# Recognition of a CopG domain protein by a minibinder

The target is a ribbon-helix-helix CopG domain-containing protein from Natrialbaceae, and the binder is a 92-residue helical miniprotein.

Target sequence: MGRMDHDPSSRVSFGCPDDLLETLDEIADREDMNRSEKLRELVQKEVEAKGDLDAPQPVLPNDERLAEAYRILHERASARHKDKRRVKLEMAKNKLYDNTTPKSAVLDEIIKPLESEGYVSVWAGNQHVWVIVPPMRYTDGEDTVEPGEKAVA

Starting design: NRLARVRNYIRILRENRDKLRRVVAEHGGANAEENERDLAAVIALLDRAEDERELEEFDRVLKRVAAGVLGVDPEKVEDDDAEFFVDFVQRQ

This is the structural model for those sequences.
């Protein structure tokens, strides 16, 4: 019988503060894992999140608050159809307000900064204010323009 | 009211006929023949649409043009797409 004797995993040793390790063990216990299982899960998640360093990375605002808002707007702009790259301002406010940012502040504190950095455009229309959200760009050295994509601005 | 919106689209596009032609020419892509037919239909209705049937026809043809320019599946085009398209034309 052919065994699945894959190369056993490499052994890793490192010093870790006792308090940190005790907290890790408590977390692992809540998830029905031992320490080694939890550590392998954490390593796997880090590798999945960042391990393909050659993969295209989205071009995002440096400010984390703006980057999260941009992701939300980009997702919402295409929610009804992948090629509808806009959101009404009132819907943008409904998606972006939170305990820190009331609806009345969303335009000045989030959307206008995103516009000034070139991630969105704000257009006053006859009935609505439109937030135009062009396709997300990526860092791979190629401008990733989807086939058939139309310039809106 | 839907028909009131359509009359407003007609008023705006009559005033922006050259912009409408430019937008369709610049964003029509590889389907220029279809875009020309749809544009010609919109232009013809701009000059003559008056009664409810003609306004409904204009709304339908306008949505077809908007879908082509915006890259939206024609089967999924909605009133908001036509409204946005008119705002887009006027802005150019």
């Amino acid at each position: 019988m052919g065994r699945m004797d894959h190369d056993p995993s490499s052994r890793v040793s490192f010093g870790c503060p006792d308090d940190l390790l005790e907290t890790l063990d408590e977390i692992a216990d809540r998830e029905d894992m031992n320490r080694s299982e939890k550590l392998r899960e954490l390593v796997q998640k880090e590798v999945e999140a960042k391990g393909d360093l050659d993969a295209p990375q989205p071009v995002l605002p440096n400010d984390e608050r703006l980057a999260e808002a941009y992701r939300i707007l980009h997702e919402r702009a295409s929610a009804r159809h992948k090629d509808k790259r806009r959101v009404k301002l009132e819907m943008a406010k409904n998606k972006l307000y939170d305990n820190t940012t009331p609806k009345s502040a969303v335009l000045d504190e989030i959307i206008k900064p995103l516009e000034s950095e070139g991630y969105v455009s704000v257009w006053a229309g006859n009935q609505h204010v439109w937030v135009i959200v062009p396709p997300m760009r990526y860092t791979d050295g190629e401008d990733t323009v989807e086939p058939g994509e139309k310039a809106v601005a | 009211n839907r028909l009131a919106r359509v009359r407003n689209y007609i008023r705006i596009l009559r005033e922006n006929r050259d912009k409408l032609r430019r937008v369709v020419a610049e964003h029509g892509g590889a389907n220029a023949e279809e875009n020309e037919r749809d544009l010609a239909a919109v232009i013809a209705l701009l000059d003559r649409a008056e009664d409810e049937r003609e306004l409904e026809e204009f709304d339908r043809v306008l949505k077809r043009v908007a879908a082509g320019v915006l890259g939206v599946d024609p089967e999924k085009v909605e009133d908001d797409d036509a409204e946005f398209f008119v705002d887009f034309v006027q802005r150019q």

All structures and effects described here come from computation rather than experiment.

The starting design, the first baseline, binds in the model through helix 4 and the preceding loop. Binder Phe84, Phe88 and Arg91 rest on the target's strands around Trp123. To one side, binder Glu78, Asp80 and Asp81 pair with basic side chains. To the other, binder Glu83, Asp87 and Gln90 hydrogen-bond to the target loop running from Gly125 to His128.

## 1. D73F and F84Y

Together, D73F and F84Y are predicted to be very harmful, leaving no reliable binding mode. In the baseline, the backbone of binder Asp73 hydrogen-bonds to target His81, while Phe84 nestles among target Arg86, Trp123, Trp130, Ile132 and Val152. A hydroxyl may suit this largely nonpolar site poorly, though either substitution could be responsible.

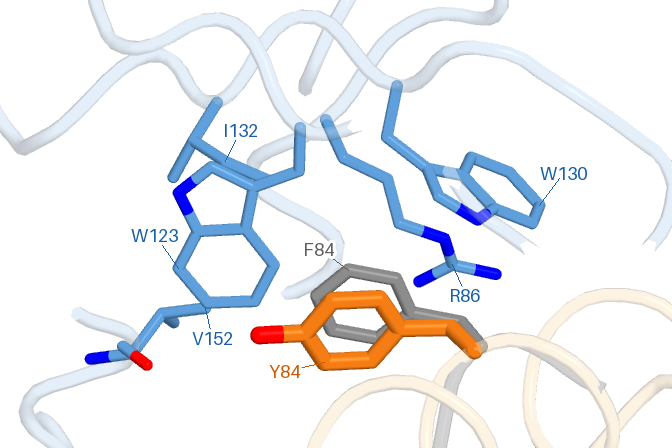
F84Y overlaid on the baseline pose, with the old side chain gray, the new one orange, and target Arg86, Trp123, Trp130, Ile132 and Val152 blue. In every panel, a dashed line is a polar contact in that particular model; the text follows the consensus of the predictions, so the two can differ.

## 2. E83A and F88I

The pairing of E83A with F88I is also predicted to be very harmful, and the binder's placement becomes uncertain. Alanine cannot reproduce the hydrogen bond from Glu83 to target His128. Isoleucine remains hydrophobic but lacks the flat ring that Phe88 sets against target Trp123.

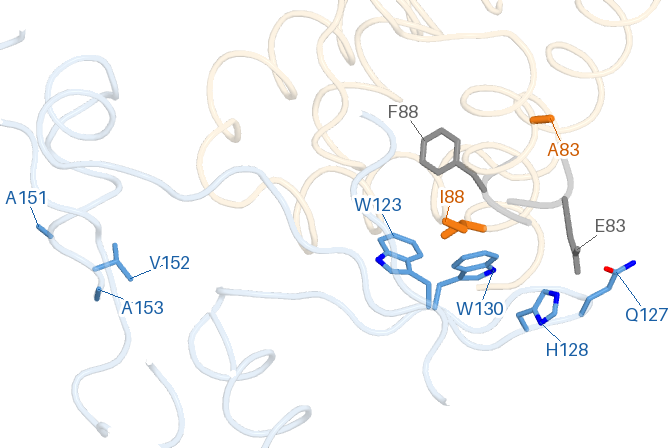
F88I and E83A, with target residues including Trp123, Gln127, His128 and Ala153.

## 3. D81E and F84W

Combining D81E with F84W is predicted to be severely harmful. No dependable complex emerges. Both substitutions enlarge a helix 4 side chain: glutamate may misalign the salt bridges of Asp81 to target Lys84 and Arg86, and tryptophan may overfill the phenylalanine's site.

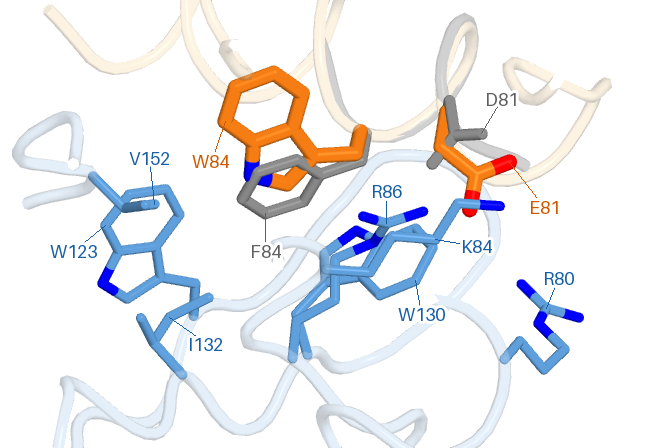
F84W and D81E on the baseline pose, with target residues including Lys84, Arg86, Trp123 and Trp130.

## 4. H27E and E78H

The variant carrying H27E and E78H is predicted to be very harmful and cannot be placed with confidence. Binder His27, in helix 1, has no persistent target partner, whereas Glu78 forms salt bridges with target Arg80 and Lys84. Losing that negative charge is a plausible but unproven cause.

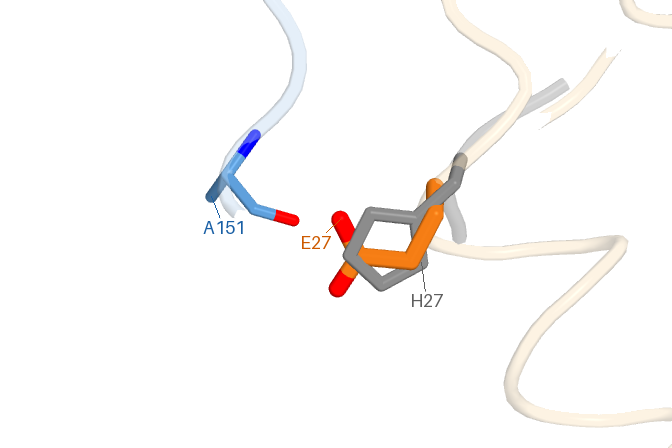
H27E on the baseline pose, with target Ala151.

## 5. H27Y and Q90H

H27Y with Q90H is predicted to be strongly harmful. Binder position 27 still has no lasting contact, and His90 leans on target Asn126 without the glutamine's hydrogen bond. Elsewhere, binder Asp80 trades target Lys88 for Lys84, binder Glu83 takes up Lys88, and binder Val72 leaves target His81. The missing hydrogen bond alone may not explain so large an effect.

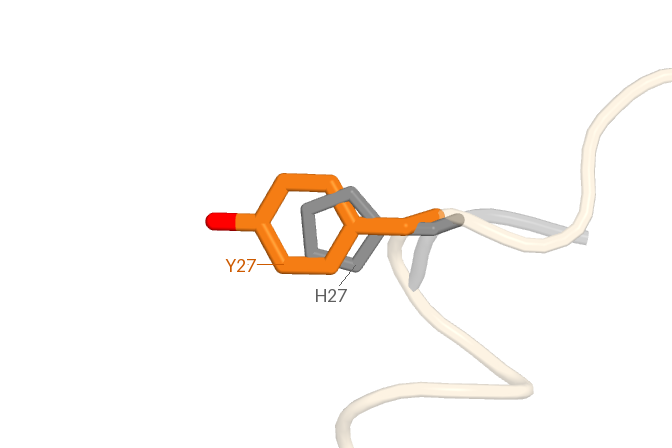
H27Y, with the old binder laid onto the new pose and no target residue near enough to draw.

## 6. Q90N and Q92N

Shortening two glutamines through Q90N and Q92N is predicted to be very harmful, with no settled docking position. Asparagine may fall short of target Asn126, to which Gln90 hydrogen-bonds. The binder's terminal Gln92 has no regular partner, so the contacts explain little of the severity.

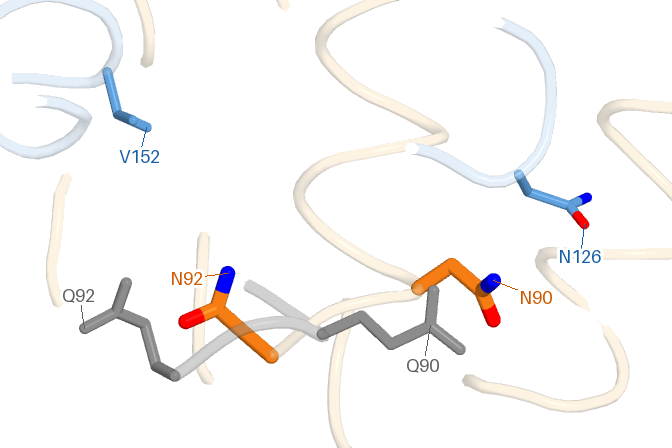
Q90N and Q92N, with target Asn126 and Val152.

## 7. D81E and F84Y

When D81E accompanies F84Y, the result is again predicted to be severely harmful, and the complex is poorly defined. Both original residues meet target Arg86, one by charge and the other by packing. That shared site may have little room for even conservative additions.

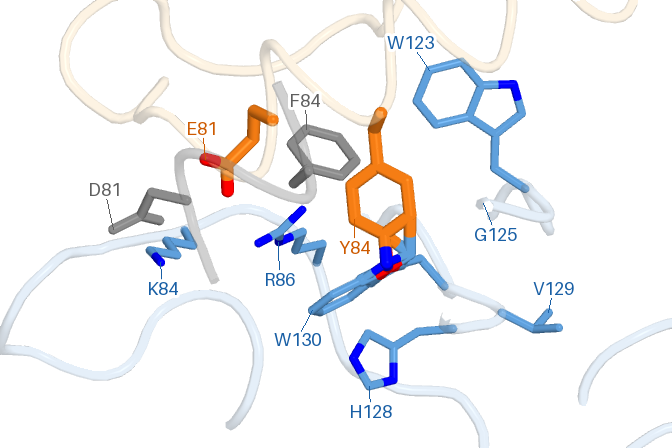
F84Y and D81E, with target residues including Lys84, Arg86, Trp123 and Trp130.

## 8. I12L and Q90R

I12L and Q90R are predicted to be harmless but bring no gain, so the baseline stands. As the binder shifts, Leu12 in helix 1 settles against target Asn126, which isoleucine only grazed. Binder Arg90 just brushes that residue, and the hydrogen bonds to its side chain from positions 87 and 90 disappear. The new packing may offset these losses.

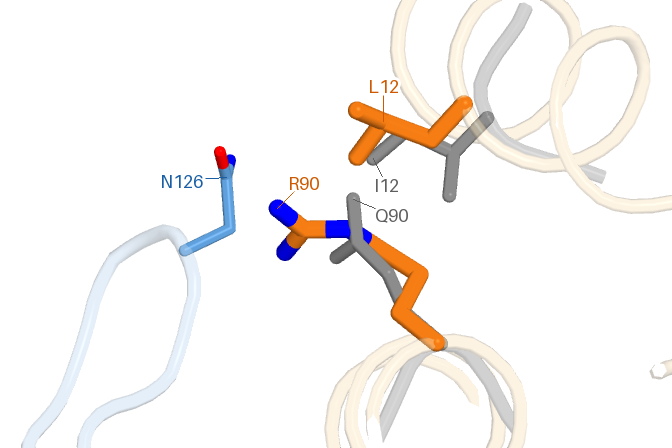
Q90R and I12L, with target Asn126.

## 9. E78Q and E83Y

Introducing E78Q and E83Y is predicted to be very harmful, and no trustworthy pose remains. Neutral glutamine cannot form the salt bridges of Glu78 to target Arg80 and Lys84. Bulky tyrosine may also fit badly where Glu83 meets target Gln127 and His128.

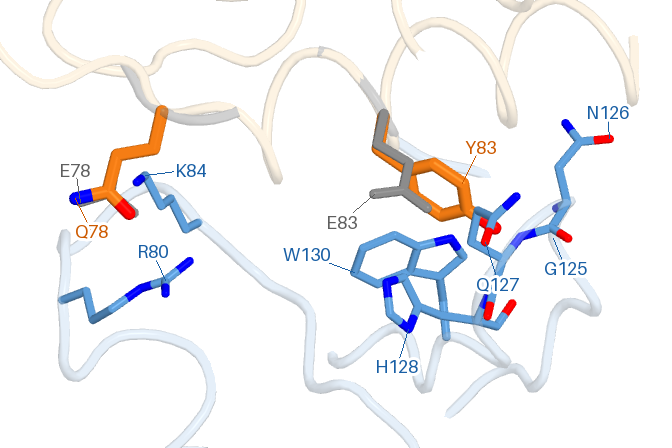
E83Y and E78Q on the baseline pose, with target residues including Arg80, Lys84, Gln127 and His128.

## 10. V72K and D87P

V72K plus D87P is predicted to be severely harmful, leaving the binding mode unresolved. Lysine brings positive charge to a loop position that touches target His81 and Lys84. Proline probably distorts helix 4, and it cannot replace the hydrogen bonds from Asp87 to target Asn126 and Trp130.

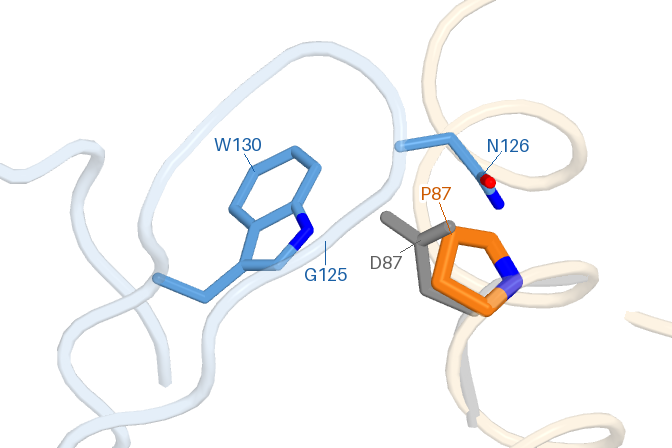
D87P on the baseline pose, with target Gly125, Asn126 and Trp130.

## 11. Y9N and K19R

The helix 1 substitutions Y9N and K19R are predicted to be helpful, and both enter the baseline. Asn9 lightly touches target Gln127, where tyrosine had no consistent contact, and position 19 stays out of the interface. Binder Arg5 now rests on target Gln127, and binder Ile12 on target Asn126. The smaller residue at position 9 may let helix 1 approach, although its contribution is not isolated.

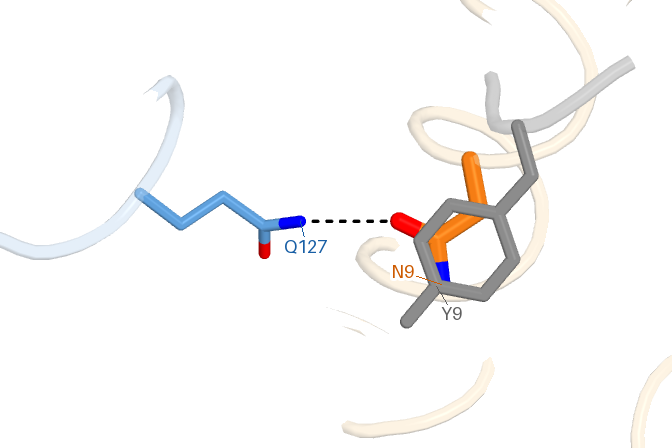
Y9N, with target Gln127.

## 12. A4E and I12A

Adding A4E and I12A is predicted to be helpful, and this variant becomes the baseline. Position 4 makes no sustained contact before or after, and Ala12 gives up most of the packing against target Asn126. The binder shifts, however, and target Gln127 exchanges its contact with binder Glu83 for hydrogen bonds with Asn8 and the backbone of Arg5. Less bulk at position 12 may permit this polar fit.

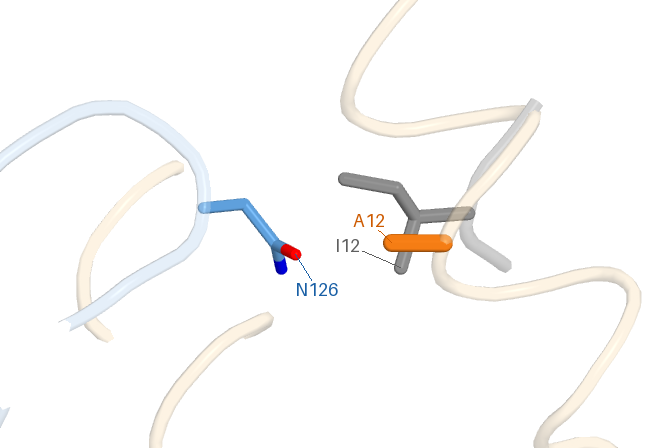
I12A, with target Asn126.

## 13. A12I and A40D

The reversion A12I, made alongside A40D, is predicted to be harmful. Ile12 regains its packing on target Asn126, but binder Arg5 and Asn8 lose their hydrogen bonds to target Gln127. Position 40, in helix 2, stays outside the interface, which points toward the isoleucine as the cause.

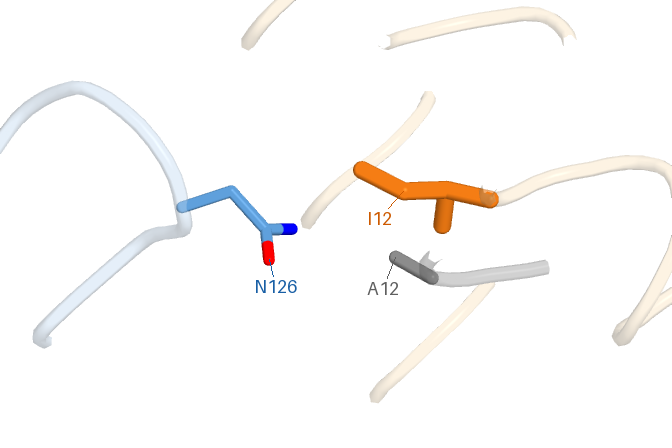
A12I, with target Asn126.

## 14. A12I and G68A

Paired instead with G68A, A12I is again predicted to be harmful. Position 68, in helix 3, has no stable target contact in either form. Ile12 presses on target Asn126, and binder Asn8 once more loses its hydrogen bond to target Gln127. The repetition suggests that the polar fit is worth more than the extra packing.

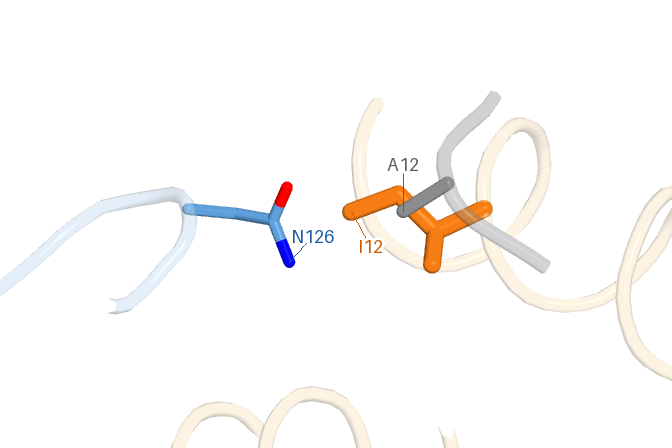
A12I in this variant, with target Asn126.

## 15. N8R and F84D

Jointly, N8R and F84D are predicted to be very harmful, and no convincing complex forms. Arginine may be too long to keep the hydrogen bond of Asn8 to target Gln127. Aspartate replaces an aromatic ring with a charge that is probably costly to bury against target Trp123, Trp130 and Ile132.

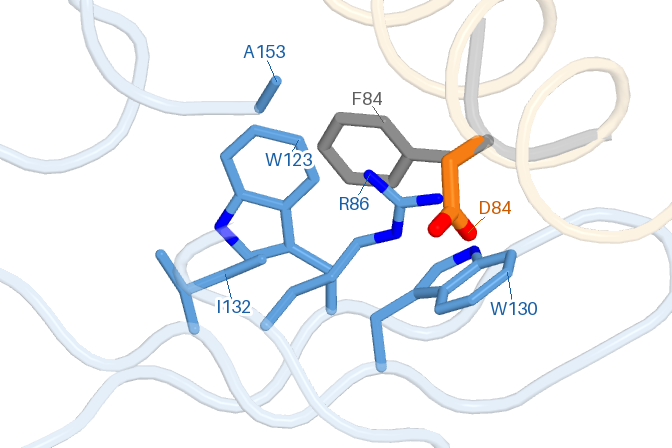
F84D on the baseline pose, with target residues including Arg86, Trp123, Trp130 and Ile132.

## 16. R5N and F88I

The combination of R5N and F88I is predicted to be strongly harmful. Asn5 scarcely reaches target Gln127, losing the packing and backbone hydrogen bond of Arg5, and binder Asn8 lets go of Gln127 too. Ile88 still touches target Trp123, but binder Asp87 loses a hydrogen bond to target Asn126. A salt bridge gained between binder Glu78 and target Arg80 apparently cannot compensate.

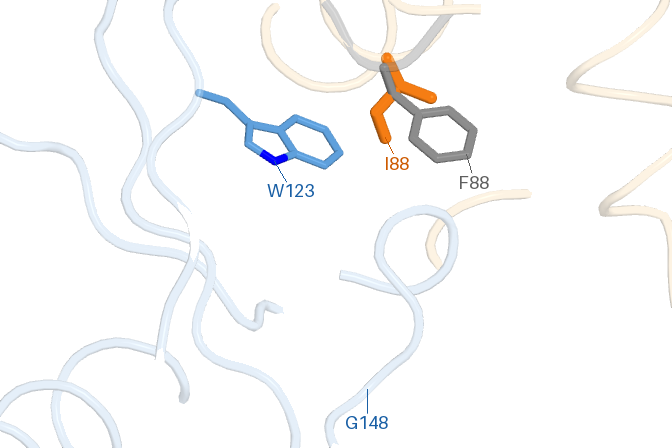
F88I, with target Trp123 and Gly148.

## 17. D80E and D81Y

D80E together with D81Y is predicted to be very harmful, leaving the binder without a clear position. In the baseline, Asp80 lies against target Trp130 and pairs with target Lys88, a fit that longer glutamate may upset. Tyrosine removes the charge with which Asp81 engages target Lys84 and Arg86.

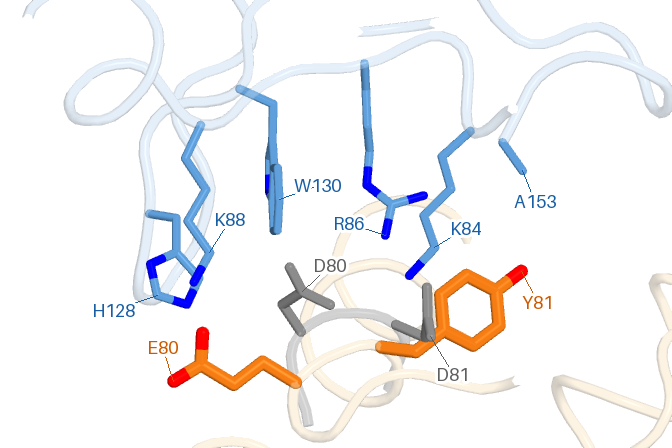
D80E and D81Y on the baseline pose, with target residues including Lys84, Arg86, Lys88 and Trp130.

## The final design and what the target favors

The best design is variant 12, which carries A4E, Y9N, I12A and K19R. It is predicted to be far better than the start, with a confidently modelled interface.

Final sequence: NRLERVRNNIRALRENRDRLRRVVAEHGGANAEENERDLAAVIALLDRAEDERELEEFDRVLKRVAAGVLGVDPEKVEDDDAEFFVDFVQRQ

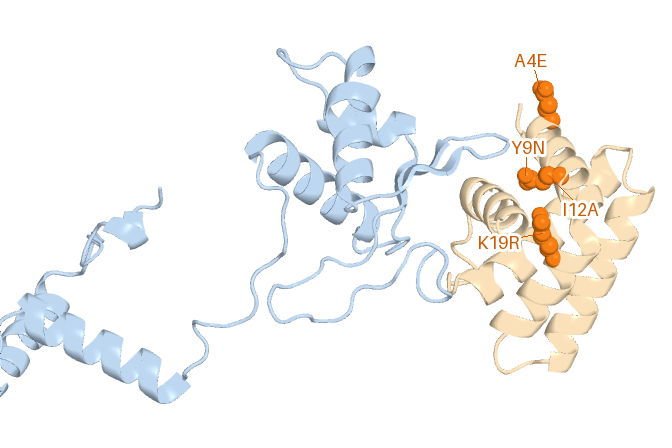
The final complex, with the target pale blue, the binder pale orange and the side chains that differ from the start as orange spheres.

The predictions favor an aromatic center on binder helix 4, with Phe84 among target Arg86, Trp123, Trp130 and Ile132, and Phe88 and Arg91 against target Trp123. They favor acidic residues beside it, with Glu78, Asp80 and Asp81 facing target Lys82, Lys84, Arg86 and Lys88.

Along the target's Gly125 to His128 loop, the preference is for hydrogen-bonding partners. Binder Asp87 and Gln90 engage target Asn126, binder Glu83 engages target His128, and binder Arg5, Asn8 and Asn9 gather around target Gln127. A small residue at binder position 12 appears to make room for that arrangement.

The predictions disfavor variants that enlarge Phe84 or make it polar, replace Phe88 with isoleucine, lengthen or neutralize the interface acids, shorten Arg5, or put proline in helix 4. Because every substitution comes paired with another, each of these single-position preferences remains an inference.